# Editing a nanobody against a Coprothermobacter DUF2922 protein

How does a binder cover a greasy patch while accommodating the polar side chains at its rim? That is the problem posed by this DUF2922 domain-containing protein from Coprothermobacter. The site joins a helix, bearing both small nonpolar residues and an acidic one, to hydrophobic residues on nearby strands and loops. The binder is a 114-residue nanobody. Every structure and binding effect described here is a computer prediction, with nothing measured.

Target sequence, possibly one domain of the protein: MVTLNLSFKTDMDKTMVLRIPDPVMDLTTQQIQEAASAIVVTGVIKSEKLGKPVQLVDANYVERTATDMLP

Starting nanobody: QVQLVETGGGLVQPGGSLRLSCTASGFTDSSGAMTWYRQAPGKQRELVAVIISVIGFINYTDSVRGRFTISRDNTKNMVYLQMNSLKPEDTAVYYCNVLGNDSWGQGTQVTVSS

The predicted pose of the binder on its target:
């Protein structure tokens, strides 16, 4: 399973991580920055605990695999 | 110049369903961000749903989560809003828009009446 993880600095000076499953692969830095700007501008995401995102600070594709070691 | 055409509104009973459609022309946004807003009489326009297709991100305002589904046709500049389990408080004019655009279409009226 692959996720795109976007890390934002929030207006409460905290870090919020958005995990997007099954992302479009091969995104450019510019496309990711424009998408992050859309998230900030639309104000669609907020958390009472973390606040709302104001600046993208990191972006990663993360692939997780699990091997079942028990029968 | 972006032109926005909303369709699919109508009169429906509580618990009913409607599917709204939005066509955006003149749209050249690489993020693919499209939104639905609604405005009830005497109220401010409020965000309902957003899709940012370039990254596969979808989110909803809390009052519609689990009842509404935003989707986008990957072959057209069309976005949809499937509205299920409609309530009288969903009565509003629904507007679509694209990121950074300050102009609005005429919207489509949704009326949920018992």
């Amino acid at each position: 399973m692959v996720t795109l993880n976007l890390s934002f600095k929030t207006d409460m000076d905290k870090t919020m991580v958005l995990r997007i499953p099954d992302p479009v692969m091969d995104l450019t830095t510019q496309q990711i920055q424009e998408a992050a700007s859309a998230i900030v501008v639309t104000g669609v995401i907020k958390s009472e605990k973390l606040g709302k995102p104001v600046q993208l600070v990191d972006a990663n594709y993360v692939e997780r695999t699990a091997t079942d070691m028990l029968p | 110049q972006v032109q926005l055409v909303e369709t699919g509104g109508g009169l429906v009973q509580p618990g009913g369903s409607l599917r709204l459609s939005c066509t955006a022309s003149g749209f050249t946004d690489s993020s693919g961000a499209m939104t639905w807003y609604r405005q009830a009489p005497g109220k401010q326009r409020e965000l309902v749903a957003v899709i940012i297709s370039v990254i596969g991100f979808i989110n909803y305002t809390d009052s519609v989560r689990g009842r509404f589904t935003i989707s986008r046709d990957n072959t057209k500049n069309m976005v949809y809003l499937q509205m299920n389990s409609l309530k009288p408080e969903d009565t509003a004019v629904y507007y679509c828009n694209v990121l950074g655009n300050d102009s609005w279409g005429q919207g489509t009226q949704v009326t949920v009446s018992s």

Numbering runs sequentially along each chain and follows no antibody scheme. At the outset, the binder's CDR1 loop faces target E34, CDR2 lies across the hydrophobic patch, and L99 in CDR3 meets target A38 and V41. All edits are in the binder, and each design is compared with the parent sequence, meaning the best one so far.

## Design 1: V54T, I55L and L99Y

What happens when two modest CDR2 edits accompany a new aromatic ring in CDR3?

Result: Predicted affinity increases. Binder V54 rested against target Q31, whereas T54 only grazes V24, L27 and A35. L55 keeps target I20 and A35 and trades L4 for L6. Y99 retains target A38 and V41 and adds S37, although binder I52 loses A38. Tyrosine's ring and hydroxyl may suit this partly polar stretch of helix, but the three edits cannot be credited separately. All enter the parent sequence.

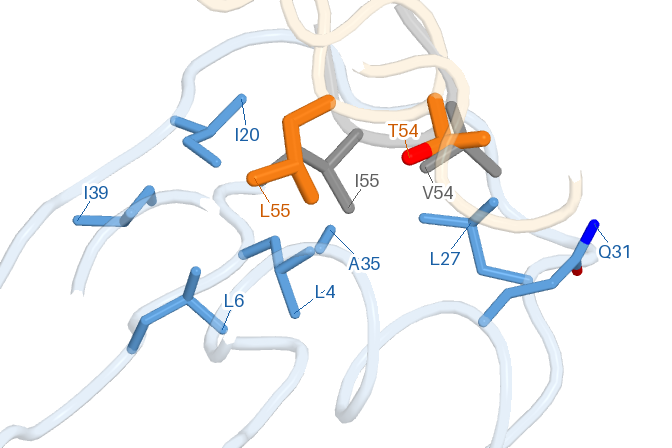
I55L and V54T near target L4, L6, I20, Q31 and A35, with old side chains in gray, new ones in orange and target residues in blue. Here and below, any dashes link polar atoms that lie close in one sampled model; the description keeps to bonds found in a majority of the models.

## Design 2: S30M, S31D and Y99W

How does the binder respond to replacing both CDR1 serines and enlarging the CDR3 ring?

Result: The predicted effect is strongly negative, and no reliable binding arrangement emerges. In the parent sequence, S30 hydrogen-bonds to target E34 and S31 lies against it. Methionine cannot make that side-chain bond, aspartate would bring a like charge near E34, and tryptophan may fit poorly where Y99 sat. Any of these could contribute, and none is kept.

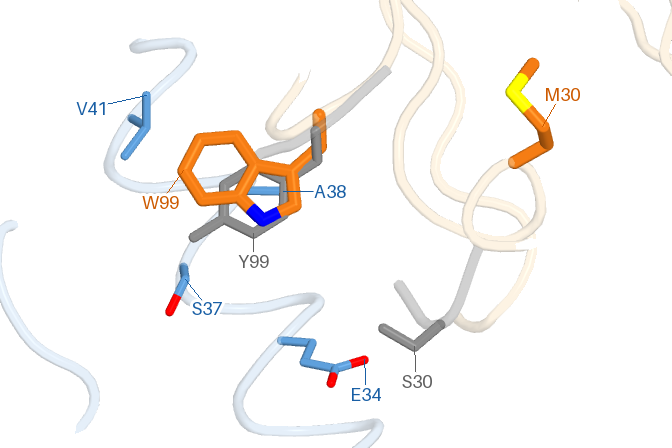
Y99W and S30M with target E34, S37, A38 and V41.

## Design 3: Y99D

Can an acid stand in for the CDR3 tyrosine?

Result: Predicted affinity decreases. Y99 covered target S37, A38 and V41, while the D99 variant cannot be placed with confidence. A short, charged side chain probably offers too little to the nonpolar A38 and V41, and burying it would cost favorable contact with water. Y99 stays.

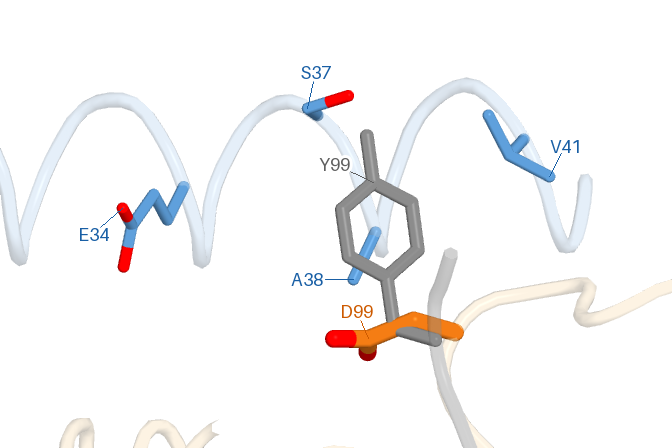
Y99D beside target E34, S37, A38 and V41.

## Design 4: I52W

What does the largest side chain do at position 52 in CDR2?

Result: The modelled interaction gets much weaker. Binder I52 sits against target A35 and I39, but with tryptophan the pose becomes uncertain. Both residues are hydrophobic, so shape is the likelier problem: a broad, rigid indole may not fit so close to the helix. The edit is dropped.

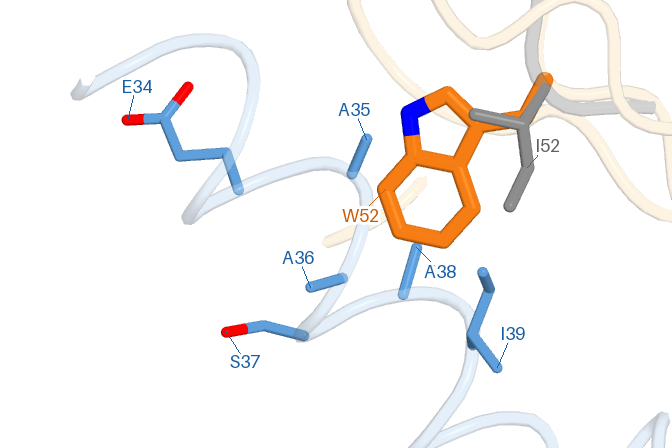
I52W, with the variant laid onto the earlier design's pose, beside target A35, A38 and I39.

## Design 5: V50S, N59L and Y99Q

What if position 50 becomes polar, 59 becomes nonpolar and 99 takes an amide?

Result: Predicted affinity decreases sharply, with no dependable pose. Binder V50 had touched target T42 and V44, N59 had touched V44, and Y99 had covered S37, A38 and V41. Serine and glutamine plausibly give up useful nonpolar surface, while leucine's own effect is hidden among the three. The parent sequence stands.

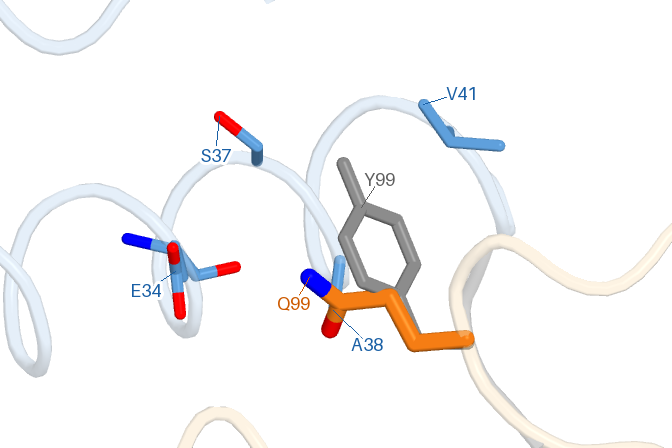
Y99Q, with the variant laid onto the earlier design's pose, near target S37, A38 and V41.

## Design 6: S30K

What does a positive charge do in CDR1?

Result: Predicted affinity is essentially unchanged. The hydrogen bond from binder S30 to target E34 gives way to simple contact by K30, and binder L55 loses target L6. Opposite charges can attract, but no salt bridge appears, and water often screens such pairs at a surface. Lysine is not adopted.

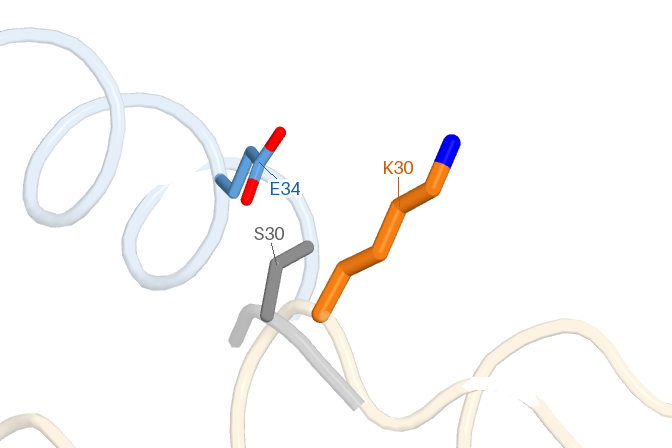
S30K next to target E34.

## Design 7: L55Y and F57I

Can CDR2 gain a ring at position 55 and give one up at 57?

Result: The predicted effect is negative by a wide margin, and the binder's placement is unresolved. L55 had met target L6, I20 and A35, while F57 spanned L18, V44 and I45. Tyrosine may crowd the first group and isoleucine may fall short of the second, though this pair cannot tell us which matters. Both are discarded.

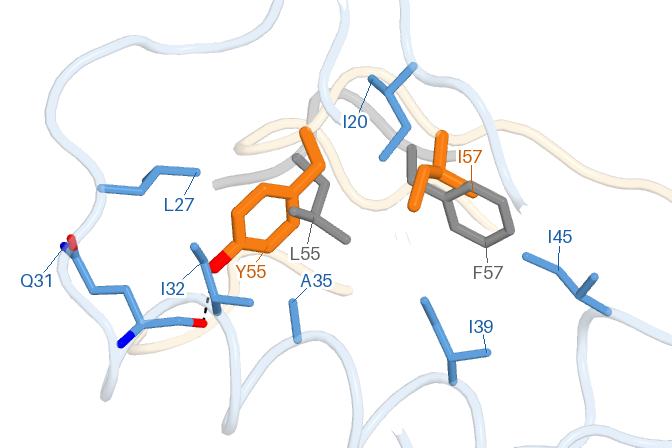
L55Y and F57I among target residues including I20, A35, I39 and I45.

## Design 8: S31Y, A33L and T54V

How do two larger CDR1 residues fare alongside a return to valine at 54?

Result: The modelled interaction gets weaker, and the pose is in doubt. In the parent sequence, S31 touches target E34, A33 just reaches A38, and T54 skims V24, L27 and A35. Two bulky replacements facing the helix could hold the binder away from it, but the loss of threonine may also count. None carries forward.

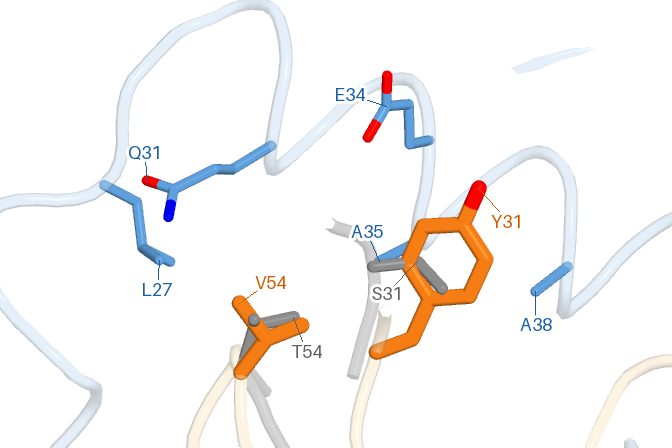
S31Y and T54V with target L27, Q31, E34, A35 and A38.

## Design 9: S30R

Does arginine behave differently from lysine at position 30?

Result: The predicted effect is about neutral. Like lysine, R30 leans against target E34 in place of serine's hydrogen bond, and binder L55 again loses target L6. Together, the two designs suggest that there is room for a long side chain here, but that positive charge brings no net benefit. Serine remains for now.

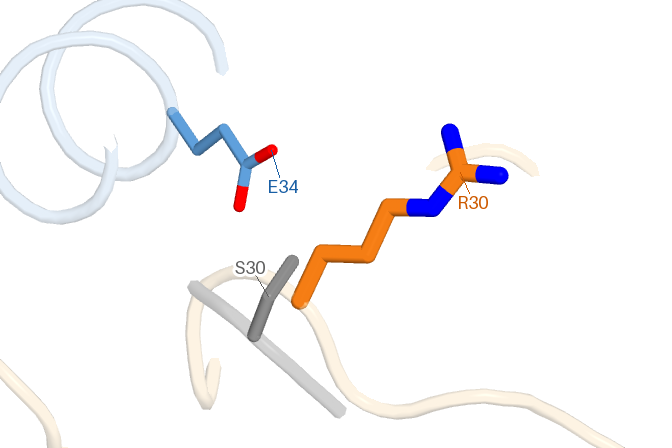
S30R next to target E34.

## Design 10: S30G, I52Y and F57Y

What follows from a glycine in CDR1 and two tyrosines in CDR2?

Result: A large decrease in predicted affinity follows, without a trustworthy pose. Glycine removes the side chain that bonded to target E34. Y52 puts a ring where isoleucine met target A35 and I39, echoing Design 4. Y57 adds a hydroxyl where phenylalanine met target L18, V44 and I45, whose side chains offer no hydrogen-bond partner. These are possible causes only, and all three edits are rejected.

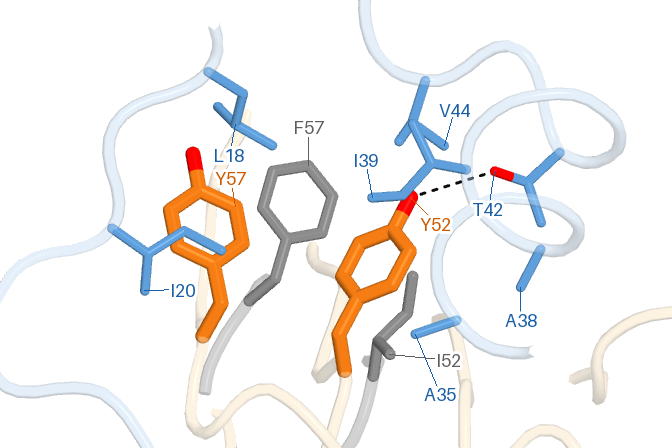
I52Y and F57Y with target L18, I20, A35, I39 and V44.

## Design 11: I52F, L55F and F57Y

How does CDR2 perform with aromatic residues at all three positions?

Result: The modelled interaction gets far weaker, and no clear binding geometry is found. Binder I52 and L55 both adjoin target A35, so two rings might compete for space, while Y57 again brings a hydroxyl toward L18, V44 and I45. Every design with a ring at 52 has fared badly, though only I52W isolates that position. The parent sequence is retained.

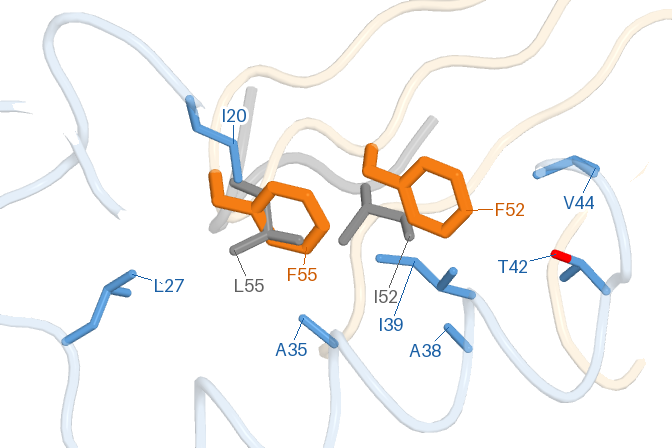
L55F and I52F with target I20, L27, A35, A38 and I39.

## Design 12: S30Y

What does an aromatic residue do at position 30?

Result: The predicted effect is positive. Binder Y30 gives up serine's hydrogen bond but lies against both target E34 and Q30. Binder S31 gains target A35, while L55 loses I20 and Y99 loses V41. A flat ring can cover the carbon portions of polar side chains, and its reach to Q30 may explain why it helps where lysine and arginine do not. Y30 joins the parent sequence.

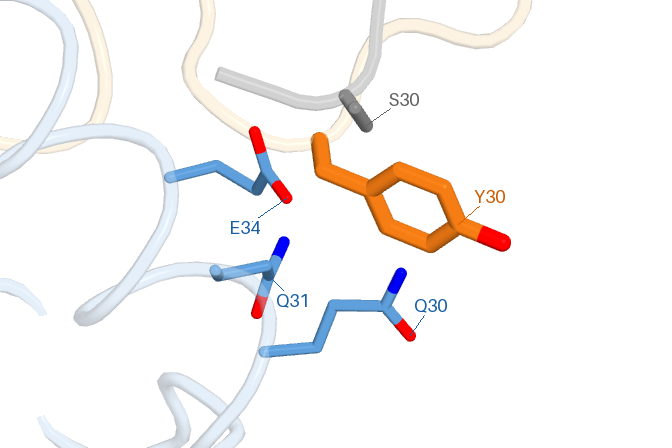
S30Y beside target Q30, Q31 and E34.

## Design 13: N59G

What happens when position 59 in CDR2 loses its side chain?

Result: Predicted affinity increases. Binder N59 pressed against target V44, which G59 hardly reaches. Elsewhere, the binder's framework residue L47 gains target T42 and Y99 recovers V41, while S31 loses A35. Removing a polar amide from beside a valine, or freeing the backbone, may let neighboring residues settle more comfortably. G59 is kept.

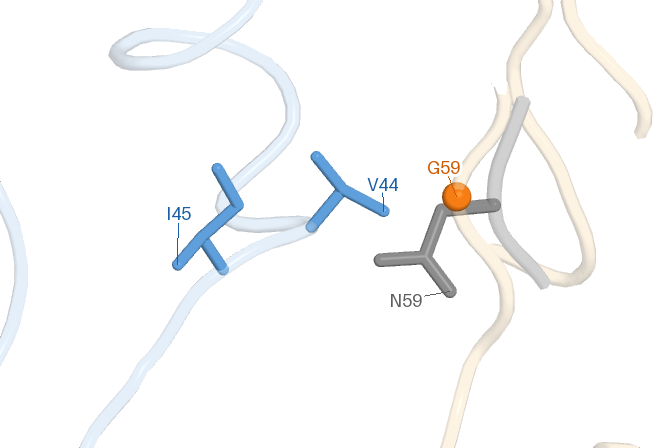
N59G near target V44 and I45.

## Design 14: L55I, G59N and Y99L

What if three positions revert to their starting residues?

Result: Predicted affinity decreases greatly. Binder L55 touched target L6 and A35, whereas I55 reaches L4, I20, L27 and A35. N59 returns to target V44, and L99 keeps A38 and V41 but loses S37. Touching more residues at 55 evidently does not rescue the design. Design 13 suggests that restoring asparagine costs something, but the contacts do not explain the size of the drop. The reversions are set aside.

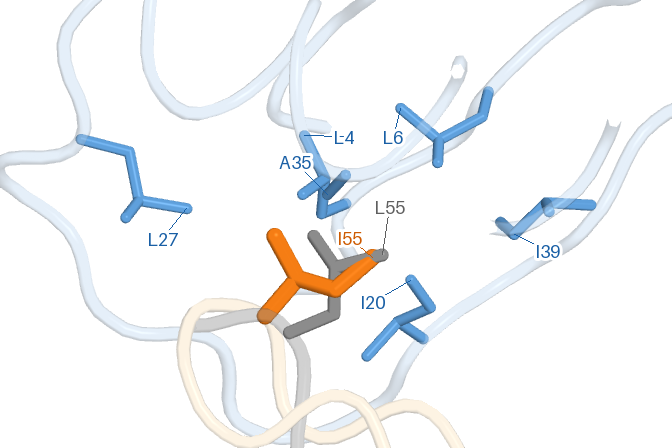
L55I among target L4, L6, I20, L27, A35 and I39.

## Design 15: D29S and D102S

What comes of replacing an aspartate with serine in both CDR1 and CDR3?

Result: The modelled interaction gets stronger. Binder D29 had no lasting target contact in the parent sequence, but S29 hydrogen-bonds to target E34, as do the backbones of Y30 and S31. Y30 also gains target Q31, while L55 loses L6 and Y99 loses V41. Position 102 makes no consistent contact before or after.

In the starting design D29 lay near E34, so removing a like charge may let the loop close around the glutamate. D102S could still contribute through overall charge or loop shape. Both edits carry forward.

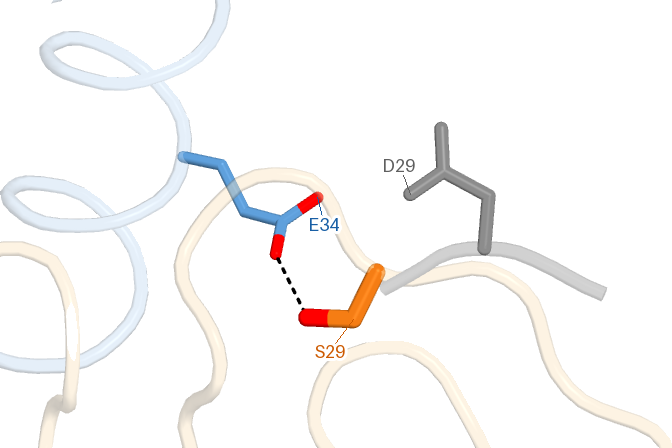
D29S beside target E34, with the old binder laid onto the new pose.

## Design 16: A33T

How does a small branched residue fare at position 33 in CDR1?

Result: The predicted effect is positive. Binder A33 only brushed target A38, whereas T33 sits firmly against it, and the backbone of binder Y30 gains a hydrogen bond to target Q31. Threonine seems to fill a small gap. The larger leucine in Design 8 may have overfilled it, although other edits cloud that comparison. T33 is kept.

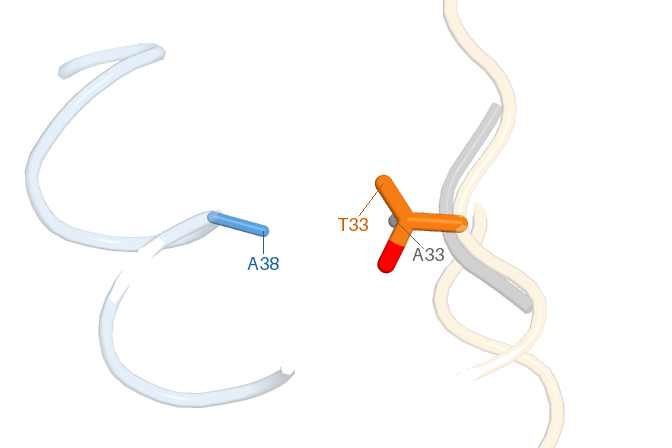
A33T next to target A38.

## The final design

Design 16 is the best overall, with a confidently modelled interface and much higher predicted affinity than the start. It carries D29S, S30Y, A33T, V54T, I55L, N59G, L99Y and D102S.

Final nanobody: QVQLVETGGGLVQPGGSLRLSCTASGFTSYSGTMTWYRQAPGKQRELVAVIISTLGFIGYTDSVRGRFTISRDNTKNMVYLQMNSLKPEDTAVYYCNVYGNSSWGQGTQVTVSS

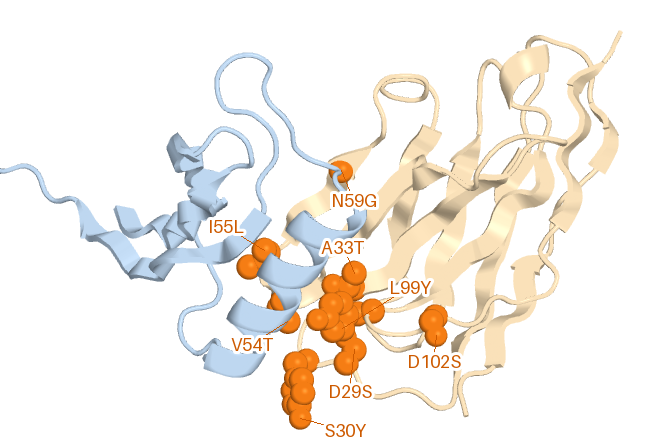
The whole final complex, with the target in pale blue, the binder in pale orange and side chains that differ from the start as orange spheres.

## What this target wants from a binder

Along the target helix, the predictions favor neutral hydrogen-bond partners flanked by tyrosines. Binder S29, S31 and the CDR1 backbone bond to target E34, while Y30 covers Q30, Q31 and E34. Y99 lies against target E34, S37 and A38 and hydrogen-bonds to S37. Compact T33 fills the space by target A38.

Over the hydrophobic patch, they favor nonpolar side chains of the right shape: binder I52 against target A35 and I39, L55 against A35, and F57 across L18, V44 and I45. Binder L47 and V50 cover target V44, with glycine preferred to asparagine at nearby 59. T54 meets target L27, though its own contribution is untested.

The clearest things to avoid, according to the predictions, are tryptophan at 52 and aspartate at 99. Combined edits also caution against other rings at 52 or 55, replacing F57, bulk at 31 or 33, and acidic residues facing target E34. Positive charge at 30 offers no predicted gain.